The target is a LysR family transcriptional regulator from Actinomycetes, possibly just one domain of it.

Target sequence: MELQQLRYAVAIAEEQSFTRAAERCFVVQSALSRQIKSLEGELGVRLFARTSRKVEATPAGEAFVEQARLCLRAAERAKVAAAAAHGEIRGSLTIGVDC

Starting antibody Fv: VH: DVQLQESGPSLVKPSQTLSLTCSVTGDSLISKYWSWIRKFPGNRLEYMGYVSESGSTLYNPSLKSRISITRDTSKNQYYLDLNSVTTEDTATYYCANYILNYWGQGTLVTVSA VL: DIVLTQSPATLSVTPGNSVSLSCRASQSVDNFLHWYQQKSHESPRLLIKAASQRMSGIPSRFSGSGSGTDFTLSINSVETEDFGMYFCQQSEDQLFTFGGGTKLEIK

Predicted structure:
Amino acid sequence: MELQQLRYAVAIAEEQSFTRAAERCFVVQSALSRQIKSLEGELGVRLFARTSRKVEATPAGEAFVEQARLCLRAAERAKVAAAAAHGEIRGSLTIGVDC
Amino acid sequence: DVQLQESGPSLVKPSQTLSLTCSVTGDSLISKYWSWIRKFPGNRLEYMGYVSESGSTLYNPSLKSRISITRDTSKNQYYLDLNSVTTEDTATYYCANYILNYWGQGTLVTVSA
Amino acid sequence: DIVLTQSPATLSVTPGNSVSLSCRASQSVDNFLHWYQQKSHESPRLLIKAASQRMSGIPSRFSGSGSGTDFTLSINSVETEDFGMYFCQQSEDQLFTFGGGTKLEIK
Repeated sequence: MELQQLRYAVAIAEEQSFTRAAERCFVVQSALSRQIKSLEGELGVRLFARTSRKVEATPAGEAFVEQARLCLRAAERAKVAAAAAHGEIRGSLTIGVDC
Repeated sequence: DVQLQESGPSLVKPSQTLSLTCSVTGDSLISKYWSWIRKFPGNRLEYMGYVSESGSTLYNPSLKSRISITRDTSKNQYYLDLNSVTTEDTATYYCANYILNYWGQGTLVTVSA
Repeated sequence: DIVLTQSPATLSVTPGNSVSLSCRASQSVDNFLHWYQQKSHESPRLLIKAASQRMSGIPSRFSGSGSGTDFTLSINSVETEDFGMYFCQQSEDQLFTFGGGTKLEIK
């Protein structure tokens, strides 16, 4: 399971369209659809159901997207925390190490 | 982890309503959808339906006119009501999460005069 | 409804031998086919999800294969603890359905 798959699932849930989600994520629709199918296969359940007019999250999809949003926020906070620590090391201690 | 437990009467008379409670304990952040499944004598399993935390439901069409699945989210309890039961509704009843990887212990309900 | 047909209905085996259980779907369920074990007086236990993905804690002698309409659960070197009922279940459609089961019993 990859963070990019989580971003795709959230985008589909919010756009209610694979096409608009793919546009929002700057990928072709077939690539986004393939990643969602892979994720559904890993989880063993459908996350999205299609009608002729729109895409809806299944019960599993709603639960997954709720947690995916939290996971994506935590990942962004981790990146911010690392950047702040690097800046503090370079500014406060003068012993900064480029890793 | 999540724990589920069914409770209710073990004997119900024909034409009455079968009413069961599923009590959910432990951290339930993983699932907001709870299912009822029954196992008949002879080992046939039937998915009965689900209820969401928001009250959305899906019912097996074979039960649609007789089944109601409801919830009390403040108590983490989920309810099955099956109206107008017959001896053919004698089964072991389970509650489970939506993806069916957490199951209760099951409760045998006998429908008999 | 998607009908799942399991065969055989009963399978008698001497411990140590290997067996295969069949599940056939009336229409394609892709890989949304799951296998459960139920021993006497116990709740169903999920063994294999998504046709071939063994759940954590399930012995490696259990394996699943297939896709679409034809699925197999294989048990290598059956142990005495493996006897009981085995069910397949599909989640391709939101109205989940189960197979009729295969009883695995000691020969």

The site considered here spans a helix end and loop, Lys37 to Arg46, the strand residue Ala49, and Thr58 with the following helix up to Glu66. Target residues carry no prefix, while H: and L: mark the binder's heavy and light chains, each numbered sequentially. All complexes here are computer models, and all binding outcomes are predicted from them rather than measured. Each candidate is compared with the parent sequence, the best design up to that point.

## Candidate 1

Q: The starting antibody has no reliable placement on the target, so its contacts are unknown. What does the framework edit L:p.Lys49Tyr do?

A: It is expected to hurt. The placement stays uncertain, so contacts offer no explanation.

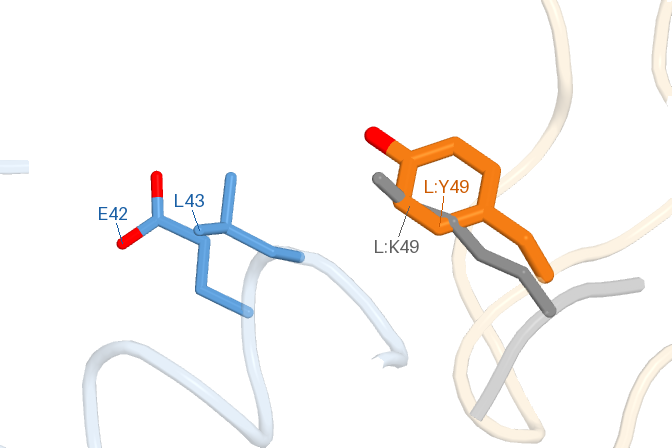
L:p.Lys49Tyr is shown with the old side chain gray, the new one orange, and target Glu42 and Leu43 blue. In every panel, a dashed line is a polar contact in that particular model; the description keeps to bonds found in a majority of the models.

## Candidate 2

Q: L:Gln53, in CDR-L2, likewise has no assignable partner. How does adding a positive charge with L:p.Gln53Lys fare?

A: This edit is also expected to hurt. No dependable complex emerges to show why, and glutamine stays.

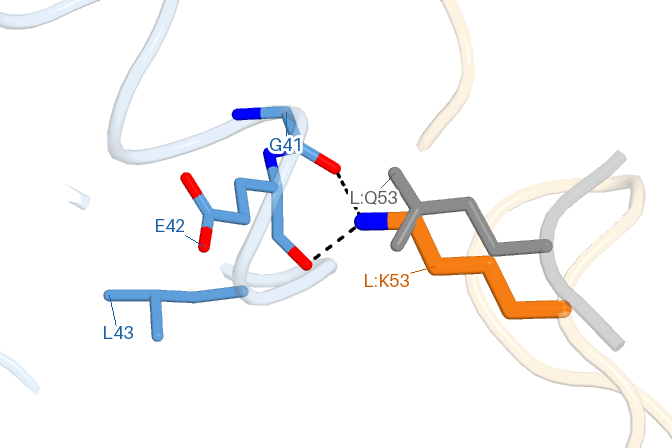
L:p.Gln53Lys is shown with target Gly41, Glu42 and Leu43.

## Candidate 3

Q: L:p.Ala50Gln lengthens a small CDR-L2 side chain whose contacts are unknown. What follows?

A: Glutamine is expected to hurt. The binding geometry remains unresolved, as does the cause.

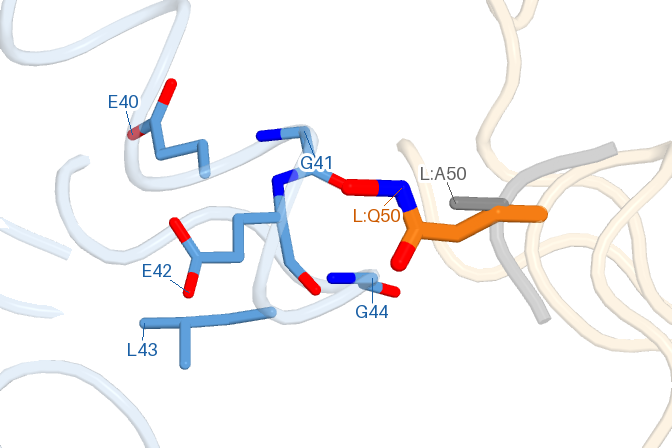
L:p.Ala50Gln is shown with target Glu40 through Gly44.

## Candidate 4

Q: L:p.Gln94Leu makes a CDR-L3 position with no established contacts hydrophobic. What is the effect?

A: It is expected to hurt, with the model again too uncertain to interpret. The starting design remains the parent sequence.

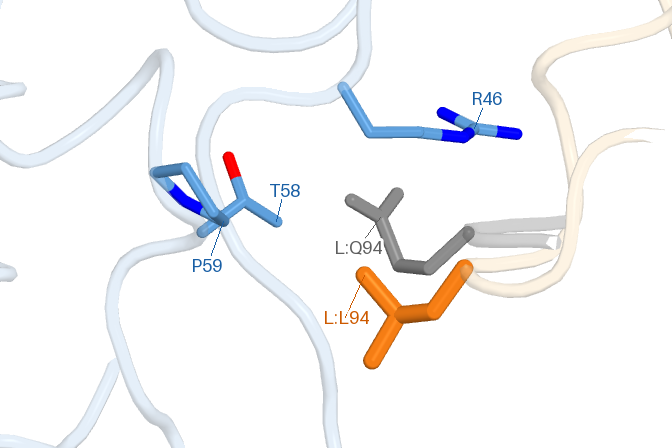
L:p.Gln94Leu is shown with target Arg46, Thr58 and Pro59.

## Candidate 5

Q: H:p.Tyr33Ser removes an aromatic ring, also without known partners, from CDR-H1. How does the design respond?

A: The edit is expected to help greatly and is carried forward. The antibody now has a credible placement, with H:Ser33 just grazing Pro59. Since serine contributes so little contact, the likely benefit is removal of obstructing bulk.

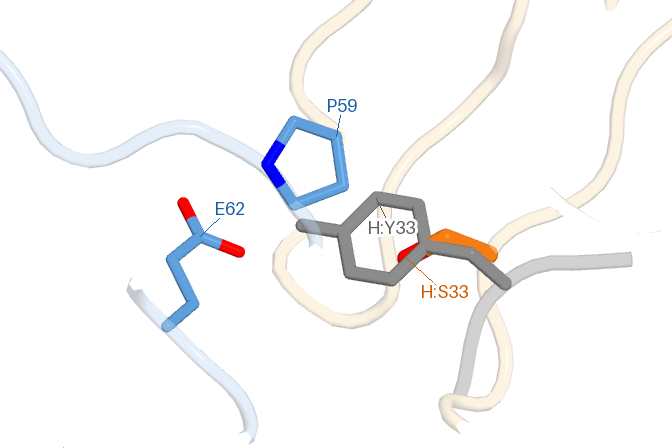
H:p.Tyr33Ser is shown with target Pro59 and Glu62.

## Candidate 6

Q: L:Phe32, in CDR-L1, rests against Glu40, Gly44, Val45 and Arg46. What does L:p.Phe32Leu do?

A: Leucine is expected to help and joins the parent sequence. It gives up Glu40 but keeps the loop contacts, while L:Asn31 now meets Gly41. A smaller hydrophobic side chain may let CDR-L1 settle more snugly.

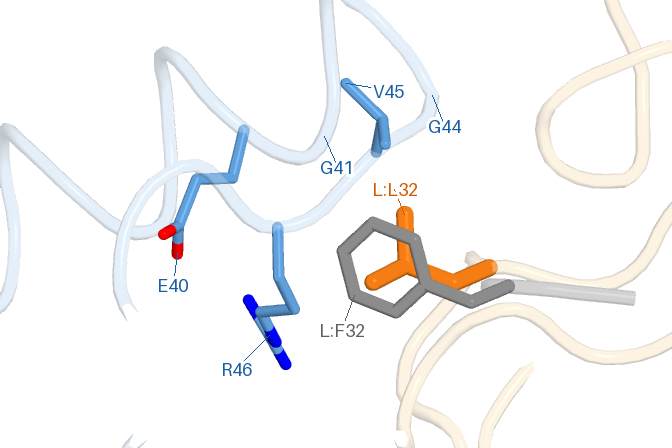
L:p.Phe32Leu is shown with target Glu40, Gly41 and Gly44 through Arg46.

## Candidate 7

Q: H:Ser56, in CDR-H2, makes no consistent contact with the target. What comes of H:p.Ser56Pro?

A: It is expected to hurt badly. Proline finds no steady partner either, but H:Ser52 loses its packing against Pro59 as H:Ser33 gains some. Proline's constrained backbone may reshape the loop and displace useful neighbours.

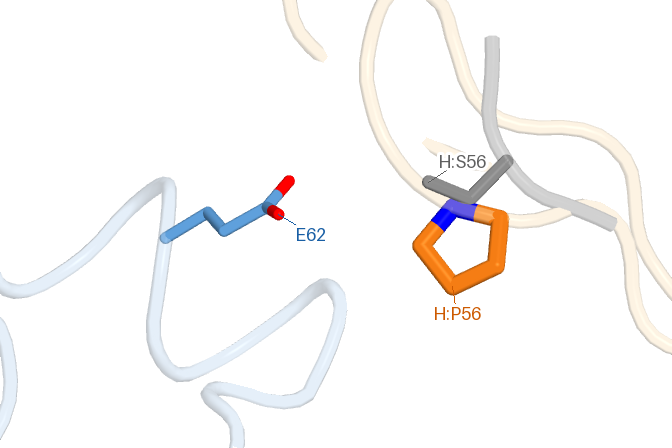
H:p.Ser56Pro is shown with target Glu62.

## Candidate 8

Q: H:Ile99, in CDR-H3, only brushes Val45. How does the acidic replacement H:p.Ile99Glu fare?

A: Little change is expected, and isoleucine stays. Glutamate skims Ala60, H:Ser33 sits against Pro59, and L:Lys49 hydrogen-bonds to the Leu43 backbone. The position seems too lightly engaged for this swap to matter.

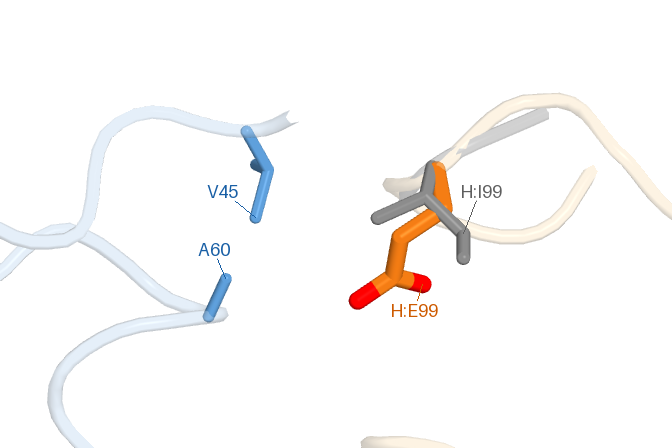
H:p.Ile99Glu is shown with target Val45 and Ala60.

## Candidate 9

Q: H:Ser33 has only glancing contact with Pro59. What happens when H:p.Ser33Gln extends its reach?

A: The edit is expected to hurt severely. Glutamine lies against Pro59 and hydrogen-bonds to its backbone, but the bond from H:Ser54 to Glu62 disappears. With both tyrosine and glutamine far behind serine, this position probably has room only for something small.

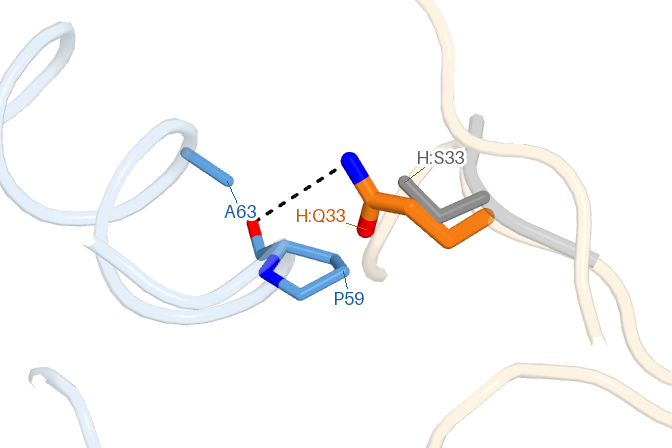
H:p.Ser33Gln is shown with target Pro59 and Ala63.

## Candidate 10

Q: Returning to H:Ser56, which lacks a steady target partner, what does H:p.Ser56Asn do?

A: It is expected to be about neutral and is not kept. Asparagine makes faint contact with Glu62. Its tolerance suggests that proline's problem lies in backbone geometry.

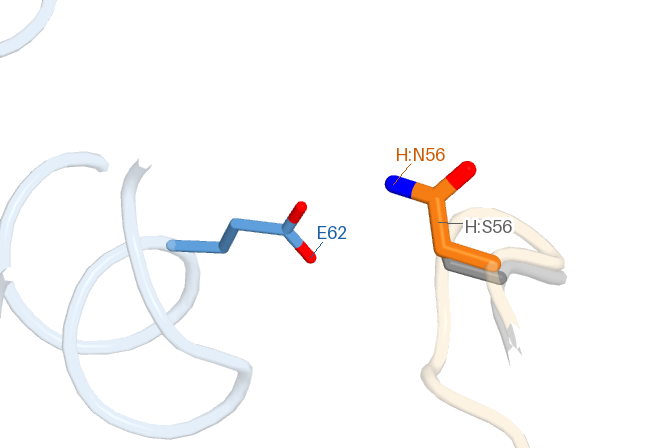
H:p.Ser56Asn is shown with target Glu62.

## Candidate 11

Q: L:Ser91, in CDR-L3, hydrogen-bonds to the Gly44 backbone. What is the effect of L:p.Ser91Asn?

A: Asparagine is expected to help and is carried forward. It preserves that bond, and L:Glu92 gains packing against Arg46, although H:Ser54 loses its bond to Glu62. The longer amide may reach Gly44 at a spacing that better suits its neighbour.

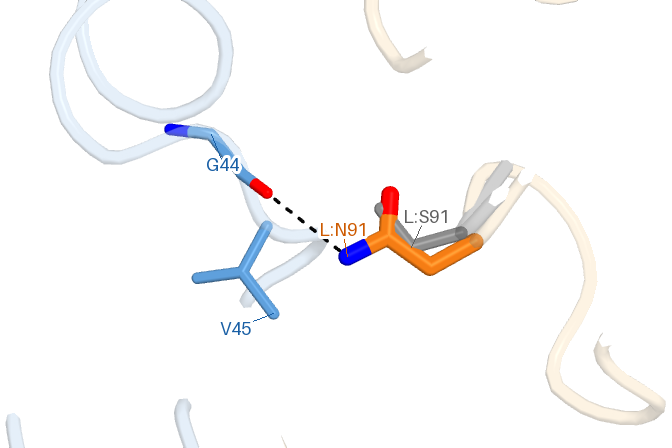
L:p.Ser91Asn is shown with target Gly44 and Val45.

## Candidate 12

Q: H:Tyr98, in CDR-H3, lies across Pro59 and Ala60. How does H:p.Tyr98Arg fare?

A: It is expected to hurt greatly. The antibody can no longer be placed reliably. A flexible, charged side chain is probably a poor substitute for a flat ring on this nonpolar patch.

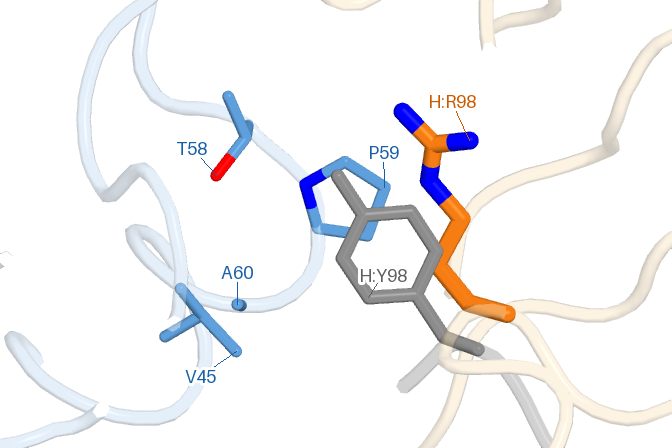
H:p.Tyr98Arg is shown with target Val45, Thr58, Pro59 and Ala60.

## Candidate 13

Q: L:Glu92, in CDR-L3, leans on Arg46 and forms a salt bridge with it. What follows from shortening it with L:p.Glu92Asp?

A: No appreciable difference is expected, so glutamate remains. Aspartate loses the packing but keeps the salt bridge, suggesting that charge pairing matters more than length.

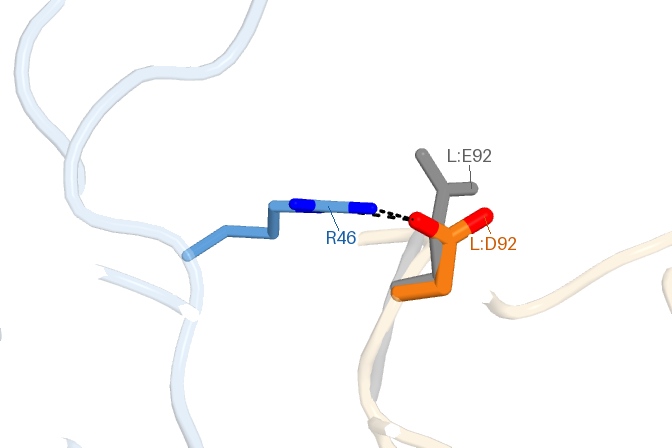
L:p.Glu92Asp is shown with target Arg46.

## Candidate 14

Q: L:Asn91 holds a hydrogen bond to the Gly44 backbone. What does L:p.Asn91Tyr do?

A: Tyrosine is expected to hurt badly. The model no longer settles on a trustworthy complex. The ring is probably too large for a space that accepts serine and asparagine.

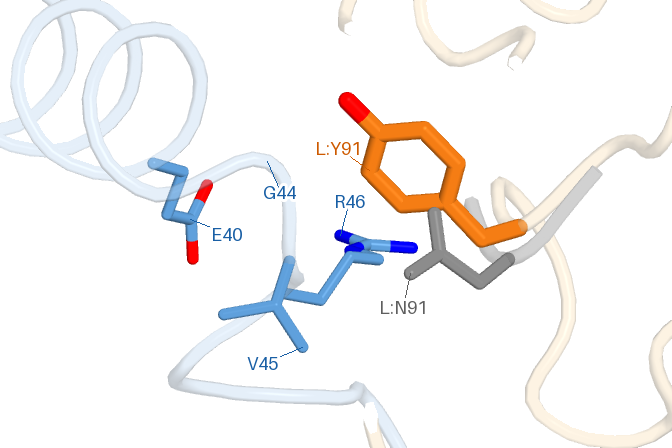
L:p.Asn91Tyr is shown with target Glu40 and Gly44 through Arg46.

## Candidate 15

Q: L:Leu32 covers Gly44, Val45 and Arg46. How does L:p.Leu32Asn, similar in size but polar, compare?

A: It is expected to hurt severely. Asparagine only grazes those residues and Glu40. A new salt bridge from L:Asp30 to Lys37 and a hydrogen bond from L:His34 to the Gly44 backbone do not compensate. Hydrophobic packing, which leucine and phenylalanine both supply, appears important here.

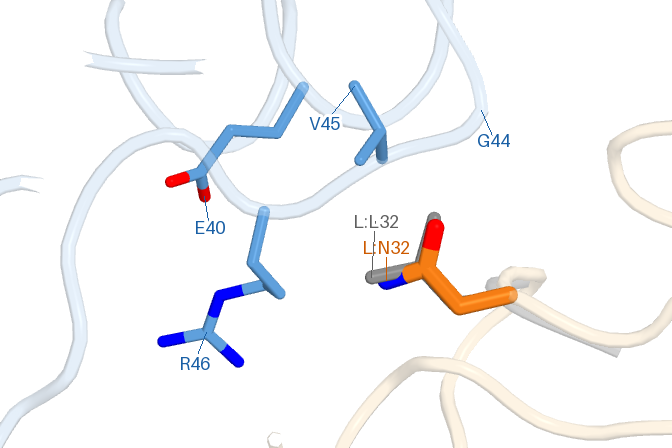
L:p.Leu32Asn is shown with target Glu40 and Gly44 through Arg46.

## Candidate 16

Q: L:p.Asn91His exchanges the amide bonded to the Gly44 backbone for an imidazole ring. What results?

A: Histidine is expected to hurt and is not kept. It rests on Val45 without the Gly44 bond, which L:His34 now makes, and L:Glu92 loses its packing against Arg46. As with tyrosine, a ring seems to crowd this spot.

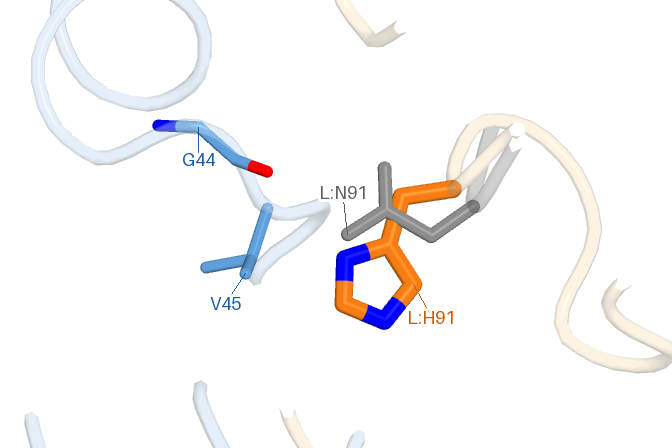
L:p.Asn91His is shown with target Gly44 and Val45.

## The resulting design

The best design combines H:p.Tyr33Ser, L:p.Phe32Leu and L:p.Ser91Asn. Together they are expected to help greatly relative to the start, and the interface is modelled with confidence.

Final sequence: VH: DVQLQESGPSLVKPSQTLSLTCSVTGDSLISKSWSWIRKFPGNRLEYMGYVSESGSTLYNPSLKSRISITRDTSKNQYYLDLNSVTTEDTATYYCANYILNYWGQGTLVTVSA VL: DIVLTQSPATLSVTPGNSVSLSCRASQSVDNLLHWYQQKSHESPRLLIKAASQRMSGIPSRFSGSGSGTDFTLSINSVETEDFGMYFCQQNEDQLFTFGGGTKLEIK

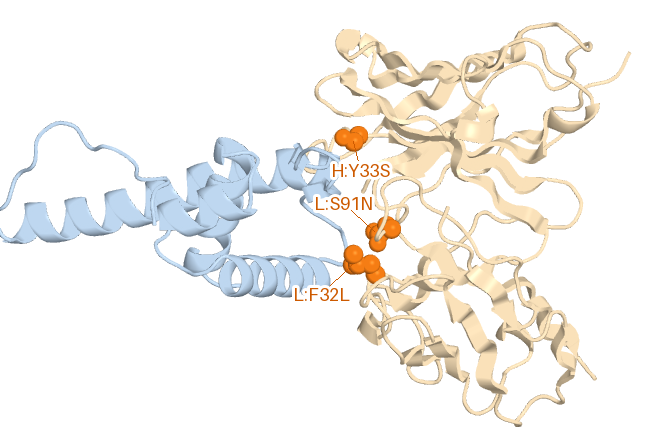
The final complex shows the target in pale blue, the binder in pale orange, and the edited side chains as orange spheres.

## What the target wants

The predictions favor a binder that engages two patches. At the Gly44 to Arg46 loop, they favor a medium-sized hydrophobic residue at L:32 and a compact hydrogen-bonding one at L:91, preferably asparagine. Either acid at L:92 pairs with Arg46. In the final model, L:Asp30 also pairs with Arg46, while L:Asn31 and L:Gln53 bond to backbone at the adjoining helix end.

At Pro59 and Ala60, they favor the aromatic H:Tyr98 and a small residue at H:33, with H:Tyr50 and H:Ser52 also meeting Pro59. H:99 tolerates glutamate, and H:56 tolerates asparagine.

They disfavor bulk at H:33, rings at L:91, a polar amide at L:32, arginine at H:98 and proline at H:56. Extra polar contacts do not appear to make up for a poorer fit at either patch.